Our target was superoxide dismutase from Elasmobranchii, the sharks and rays: MEIKAVCVLKDQHDVYPYVHDLSDPISGVNGVVVFESQANGQVLIKGTFTGLTRGKHGLHVCTFGNLFNGYHSVGPHFNPRKRIHGGQQDNERHVGDLGNVEANEDGVAEFQIEDQLISLSGIESIIGRAMVIQAEEDDLGKGENEESLSTGNAITGLAWGVIGIADVTAN

And here was our starting nanobody, numbered sequentially along the chain: QVQLQESGGGLVQAGGSLRLSCAASGNTSDIYRMGWYRQAPGKEREFVAGITDTIPRYADSVKGRFTISRDNAKNTVYLQMNSLKPEDTAVYYCAAFDTVEGKFYWGQGTQVTVSS

This is the structural model for those sequences.
């Protein structure tokens, strides 16, 4: 059975009572990322972001879909296999590491990825976890310091959302 | 907690070779990445080589001259340093990266001095 999922990412200040850092920048970033399971076992990922600065921005799946404190409550990059941070094409990466997306001069990024590590089913399913798109370019683990091997030195969230199950006919 | 013990440093003439080793002990269950960093006098600590399982990475300055390897059964990493140059003179630190905590553990360092 084909499974589809969708994540709508927004630059929302959470309206819930435990947001502790109201000084986070309001980015104006919005995005939609769609996931489709493929017959070959890969997941097709397609997305569009608007409101980004020109250039590369880190994108990843987080451990938790807990938005209680905005992107500050989503946990680290989803890493069930206990690997170091890397790029989407690297053999050594977190399961949640989707590399960078690149925005043009109008602040729009459009991308399509086929990924071998993420899954929409089973114990490593990304459904119900969060995504964050970040202000900084992800260094893909090449900096070889603690932040590089954990976050790619991309730590400022611009927009985030929870990955939900999608109706295969509506999207 | 992880403890790291380096050995194999010393004084060597340019063009010579040294082999460093580093044994990890303690709770190593989440240590998938080990490597070597170095710090020359007056400089920042810099990456030299790292290895996860059998896949190595090297700083550009040492590619082709240094080889990192790992014996997982002994929780030990080795750095074979060939064709040494005076600019390789530094304190070499073993590092182990806990991929769950996102934290390095460091050895005490071993001095490598390359004389011309």
């Amino acid at each position: 059975m084909e499974i589809k999922a969708v994540c709508v990412l927004k630059d929302q200040h959470d309206v819930y009572p435990y947001v502790h850092d109201l000084s986070d920048p309001i980015s104006g970033v919005n995005g939609v990322v769609v996931f489709e399971s493929q017959a070959n076992g890969q997941v097709l990922i397609k997305g569009t972001f608007t409101g980004l600065t020109r250039g590369k921005h880190g994108l990843h799946v987080c451990t938790f879909g807990n938005l209680f404190n905005g992107y500050h409550s989503v946990g680290p990059h989803f890493n069930p296999r206990k690997r170091i941070h890397g790029g989407q094409q690297d053999n050594e990466r977190h399961v949640g590491d989707l590399g960078n997306v690149e925005a043009n001069e109008d602040g729009v990024a459009e991308f399509q990825i086929e990924d071998q590590l993420i899954s929409l089913s089973g114990i490593e399913s990304i459904i119900g976890r969060a995504m964050v798109i970040q202000a900084e370019e992800d260094d893909l683990g090449k900096g070889e310091n603690e932040e590089s091997l954990s976050t790619g030195n991309a730590i400022t969230g611009l927009a985030w959302g929870v990955i939900g199950i999608a109706d295969v006919t509506a999207n | 907690q992880v403890q790291l013990q380096e050995s194999g440093g010393g004084l060597v003439q340019a063009g010579g070779s040294l082999r460093l080793s580093c044994a990890a002990s303690g709770n190593t269950s989440d240590i998938y990445r080990m490597g070597w960093y170095r710090q020359a006098p007056g400089k920042e600590r810099e990456f030299v080589a790292g290895i996860t399982d059998t896949i190595p990475r090297y700083a550009d300055s040492v590619k082709g001259r240094f080889t990192i390897s790992r014996d997982n059964a002994k929780n030990t990493v080795y750095l074979q340093m060939n064709s040494l140059k005076p600019e390789d003179t530094a304190v070499y630190y073993c590092a182990a990266f806990d991929t769950v905590e996102g934290k390095f553990y460091w050895g005490q360092g071993t001095q490598v001095t390359v004389s011309s």

The site was mostly loops. On one side lay the target's Lys82, Arg83, Ile84 and Glu92, and on the other its stretch from Leu140 to Ser150, with Glu144 in a loop and Glu146 and Leu149 in helix. Every structure and binding effect you'll hear about was computed, and none was measured. Each round began from the best design so far, the parent.

## Round 1

We began with R33Y, I55L and F104M. The binder's Arg33 in CDR1 lay against the target's Ile84 and formed a salt bridge with Glu144. Ile55 in CDR2 had no steady partner, while Phe104 in CDR3 touched Asn145, Glu146 and Leu149.

Predicted affinity went up, and this became the parent. Tyr33 traded the salt bridge for contact with Leu149, still touching Ile84. Met104 left Leu149 but kept a backbone hydrogen bond to Glu146, and the binder's Tyr32 moved from Lys82 toward Ile84 and Glu92. A ring spanning hydrophobic residues may have helped, though the swaps came together.

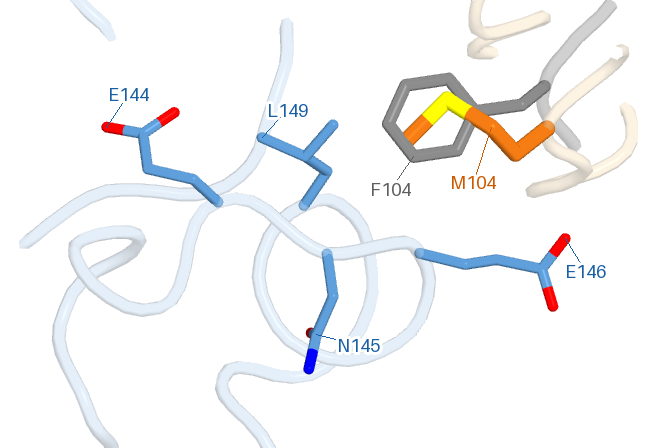
F104M beside Glu144, Asn145, Glu146 and Leu149, with the old side chain gray, the new one orange and target residues blue. Here and below, any dashes link polar atoms that lie close in one sampled model; the text goes by what most predictions agree on, which may be fewer bonds.

## Round 2

Next came F97R, V100T and G102D, all in CDR3. Phe97 rested on the target's Ile84, Glu146, Leu149 and Ser150, Val100 touched Lys82, and Gly102 grazed Glu146.

The variant was predicted to grip far more loosely than the parent, with no reliable placement. Putting charge on a hydrophobic patch, or an acid near Glu146, could explain that.

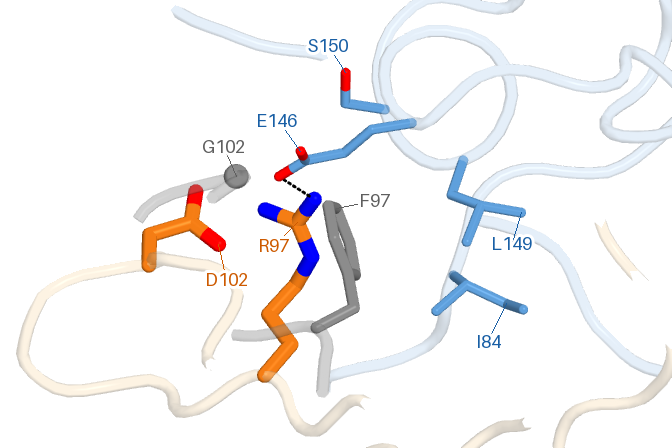
F97R and G102D with the target's Ile84, Glu146, Leu149 and Ser150.

## Round 3

Then we had Y32R, R57Y and F97L. Tyr32 hydrogen-bonded to the target's Arg83 and Glu92. Arg57 in CDR2 bonded to the Gly141 backbone and paired with Glu144, and Phe97 covered Ile84 and Leu149.

These yielded a far weaker predicted grip and no dependable pose. Two interface rings and a salt-bridging arginine had gone at once, so any could have been responsible.

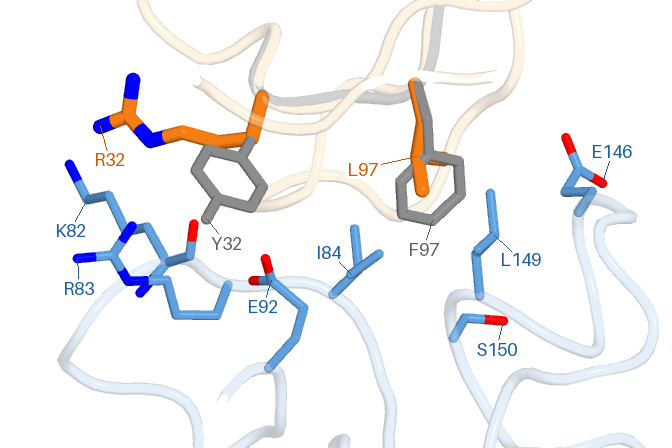
Y32R and F97L, laid onto the parent's pose, near Arg83, Ile84, Glu92 and Leu149.

## Round 4

Y33R and M104F restored starting residues, alongside D53E. Tyr33 had touched the target's Ile84 and Leu149, Met104 Asn145 and Glu146, and Asp53 nothing steadily.

The computed call on binding was weakened, so the parent stayed. Arg33 regained Glu144, Phe104 regained Leu149, and Glu53 only brushed Arg83. Meanwhile the binder's Thr52 left Ile84 and Phe97 left Ser150. The salt bridge apparently didn't compensate for poorer packing.

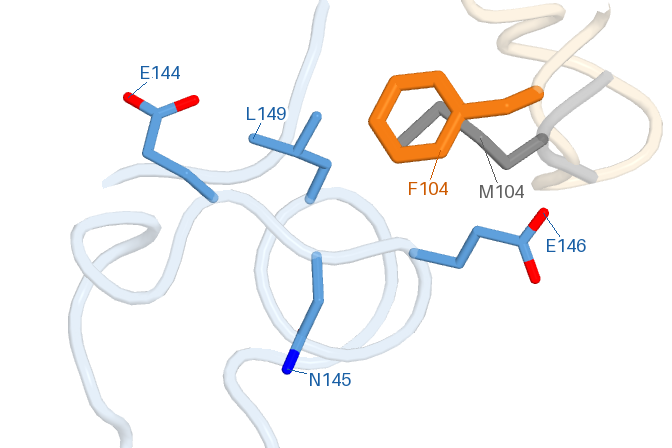
M104F beside the target's Asn145, Glu146 and Leu149.

## Round 5

Now take D30E, Y33D and R57K. Asp30 in CDR1 paired with the target's Lys82, Tyr33 covered Ile84 and Leu149, and Arg57 held Gly141 and Glu144.

In the model, this set appeared to impair binding severely, leaving the pose uncertain. I'd suspect Asp33, a short acid facing hydrophobic residues near Glu144, although the conservative swaps also altered reach.

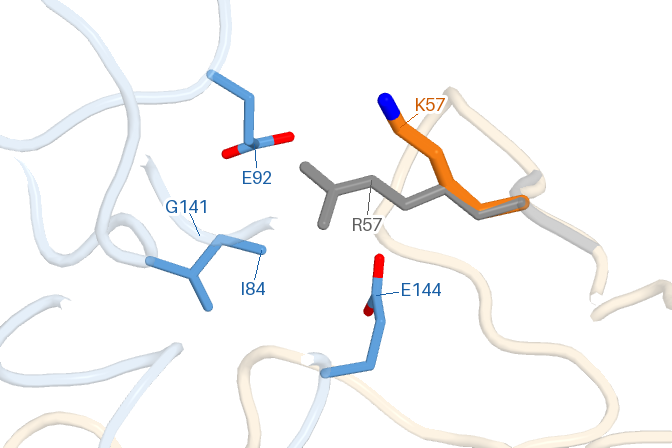
R57K, laid onto the parent's pose, near Gly141 and Glu144.

## Round 6

This round combined T28I, T99G and M104L. Thr28 had no regular contact. Thr99 in CDR3 hydrogen-bonded to the target's Lys82 backbone and touched Arg83 and Ile84, while Met104 lay along Asn145 and Glu146.

Predicted affinity fell sharply, and no convincing complex emerged. Glycine may have emptied a space and loosened the loop, or branched leucine may have fitted badly at 104.

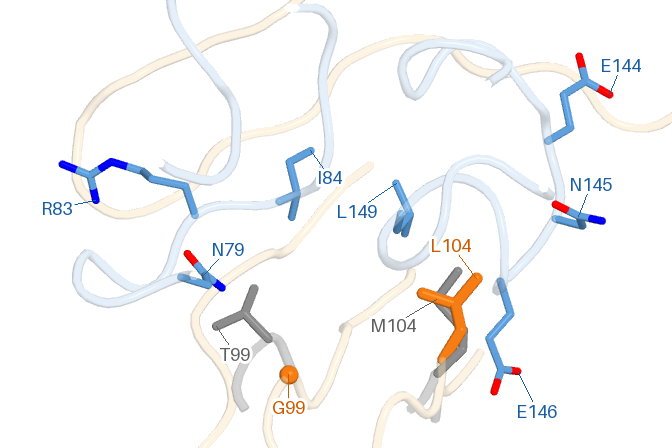
M104L and T99G with the target's Arg83, Ile84, Asn145 and Glu146.

## Round 7

Y33L came alone, replacing the ring over the target's Ile84 and Leu149.

Once it was made, the modelled grip was far looser, without a trustworthy pose. So hydrophobicity alone seemed insufficient, and leucine perhaps lacked the reach or the flat face.

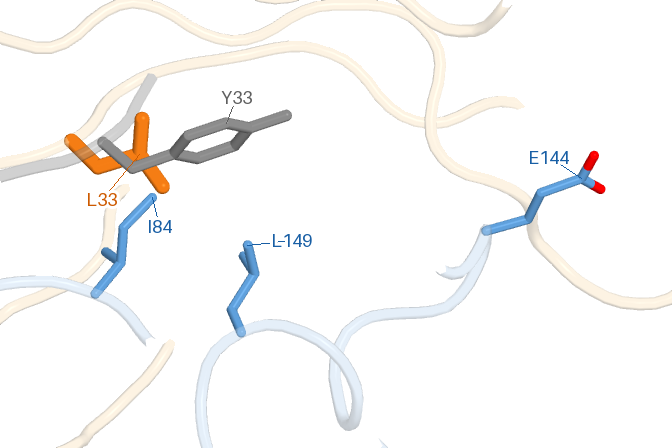
Y33L near the target's Ile84, Glu144 and Leu149.

## Round 8

T54D changed a CDR2 threonine that hydrogen-bonded to the target's Glu92.

It yielded a binder expected to hold less firmly, and the parent remained. Asp54 found no steady partner, and the binder's Thr99 lost Ile84. Repulsion between neighbouring acids was the likely cause.

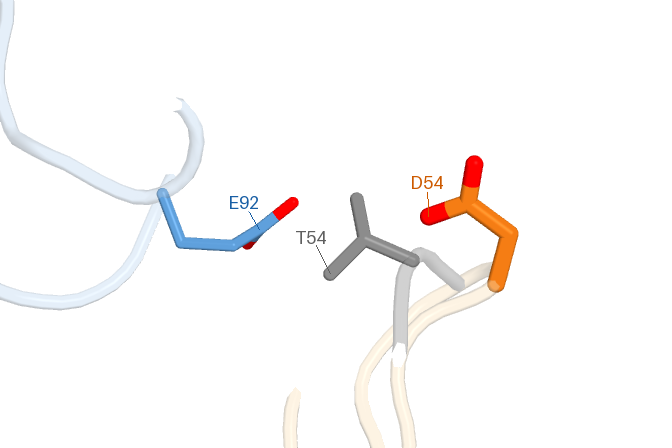
T54D beside the target's Glu92.

## Round 9

Here we had T99V, K103R and M104L. Thr99 sat against the target's Lys82, Arg83 and Ile84, Lys103 skimmed Glu146, and Met104 touched Asn145 and Glu146.

The predicted verdict was much weaker binding, with the placement unresolved. M104L had now featured in two steep declines, which was suggestive, but it always had company.

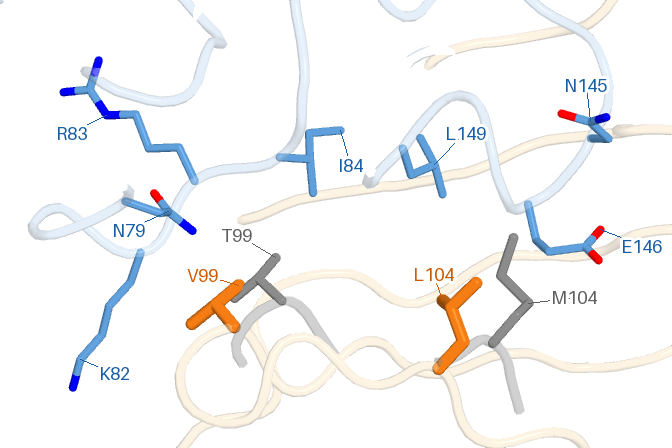
T99V and M104L with the target's Lys82, Arg83, Asn145 and Glu146.

## Round 10

What about T99V by itself? It removed the hydroxyl from the residue hydrogen-bonded to the target's Lys82 backbone.

The swap appeared to improve predicted binding, giving us a new parent. Val99 kept Lys82 and Arg83 but lost the hydrogen bond and Ile84. Contacts alone didn't explain the gain, though valine, shaped like threonine, may have suited those side chains' nonpolar stems. That pointed to K103R, M104L or their combination with Val99 as the previous round's problem.

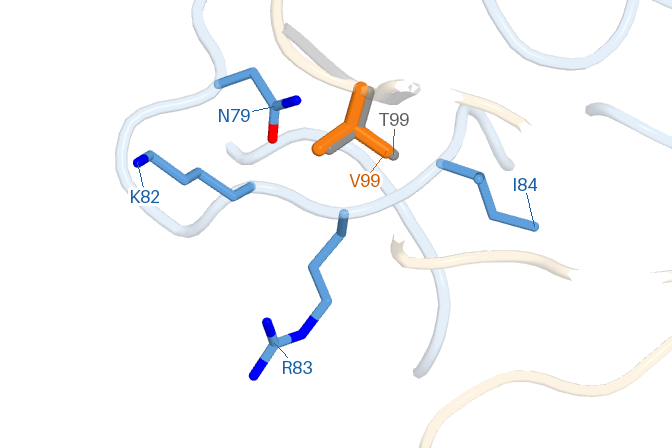
T99V beside the target's Lys82, Arg83 and Ile84.

## Round 11

Next were Y32V, R57T and V99I. Tyr32 touched the target's Arg83 and bonded to Glu92, Arg57 paired with Glu144, and Val99 leaned on Lys82 and Arg83.

Predicted affinity dropped steeply, and the binder shifted. Val32 scarcely reached Ile84, Thr57 lost its partner, and Ile99 kept only Lys82. The binder's Asp30 released Lys82, and framework Tyr37 and Phe47 left Glu144. A new bridge from Asp53 to Arg83 didn't rescue it, probably because anchors on both sides had gone.

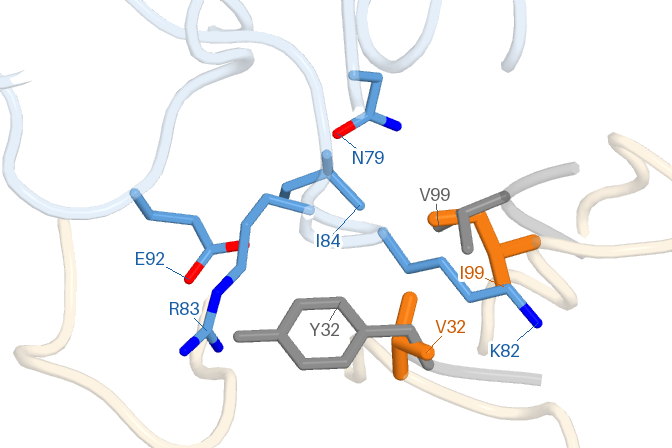
V99I and Y32V with the target's Lys82, Arg83, Ile84 and Glu92.

## Round 12

Then came T54L, P56T and E101L. Only Thr54 had a steady contact, its hydrogen bond to the target's Glu92.

With these made, the binder was predicted to grip more tightly, and it became the parent. Leu54 and its neighbour Leu55 now nestled against Glu92, while Thr56 and Leu101 had no lasting contacts. Packing may have replaced the hydrogen bond, but losing a proline or an acid could also have mattered.

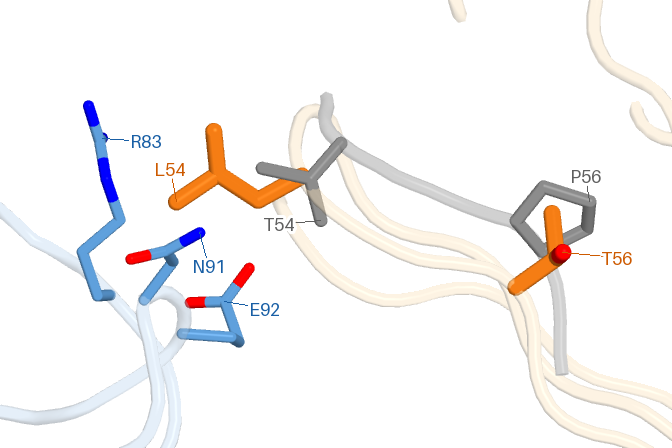
T54L and P56T near the target's Arg83, Asn91 and Glu92.

## Round 13

Y33G removed the whole side chain covering the target's Ile84 and Leu149.

That yielded a far less firm predicted hold and no credible pose, presumably because the hydrophobic patch lost much of its cover.

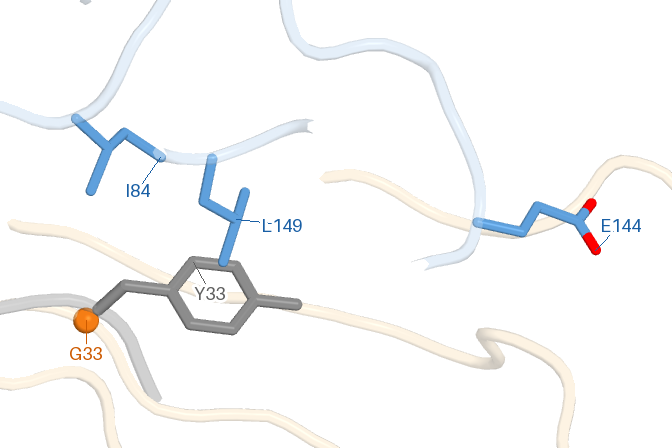
Y33G near the target's Ile84, Glu144 and Leu149.

## Round 14

Y33M put a long, flexible side chain in place of that ring on Ile84 and Leu149.

The computed call was greatly weakened binding. Met33 touched both residues, yet the binder's Tyr37 and Arg57 lost their bonds to Glu144, and Phe97 left Ser150. Tyrosine's rigid bulk may have kept those neighbours in position.

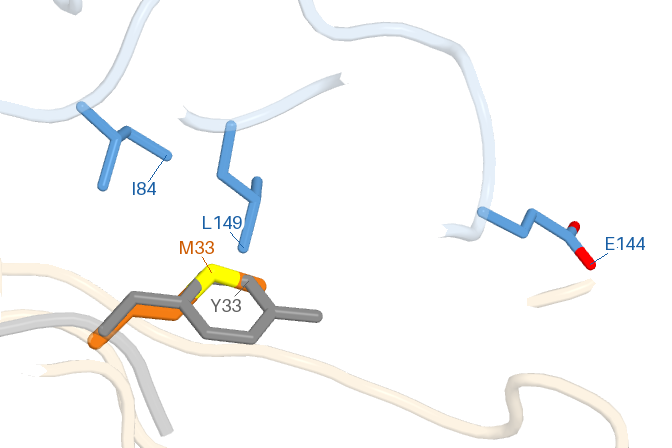
Y33M with the target's Ile84, Glu144 and Leu149.

## Round 15

V99Y enlarged the residue resting on the target's Lys82 and Arg83.

It appeared to impair modelled binding badly. Tyr99 kept only Lys82, Asp30 lost its salt bridge, and Tyr37 and Arg57 lost their bonds to Glu144. The ring was probably too large for this spot.

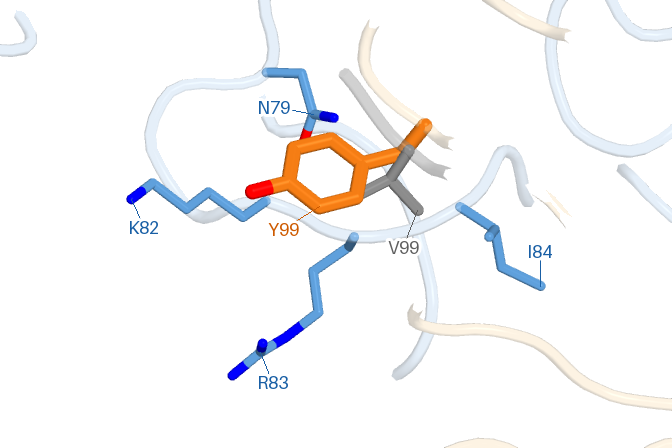
V99Y beside the target's Lys82, Arg83 and Ile84.

## What the target wanted

The best design came from round 12 and carried R33Y, T54L, I55L, P56T, T99V, E101L and F104M: QVQLQESGGGLVQAGGSLRLSCAASGNTSDIYYMGWYRQAPGKEREFVAGITDLLTRYADSVKGRFTISRDNAKNTVYLQMNSLKPEDTAVYYCAAFDVVLGKMYWGQGTQVTVSS

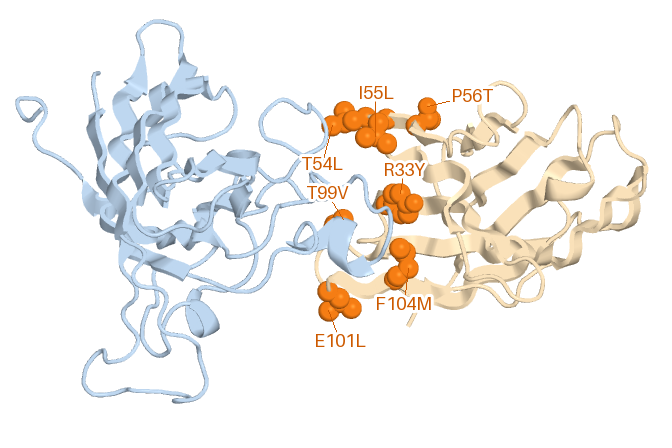
The final complex, target pale blue and binder pale orange, with side chains that differ from the start as orange spheres.

Its predicted binding was far better than the start's, with a confidently modelled interface. The predictions favored rings over the target's Ile84 and Leu149: tyrosine at binder position 33 and, on less direct evidence, phenylalanine at 97. Against Lys82 and Arg83 they favored a compact valine at 99. Around Glu92 they favored Tyr32 and leucines at 54 and 55, and along Asn145 and Glu146 methionine at 104, though none of those was tested alone.

Polar anchors flanked this packing, with the binder's Asp30 on Lys82 and its Tyr37 and Arg57 on Glu144, and the favored designs kept them. What the predictions disfavored was a small or aliphatic residue at 33, a bulky ring at 99, an acid at 54 facing Glu92 and, more tentatively, leucine at 104.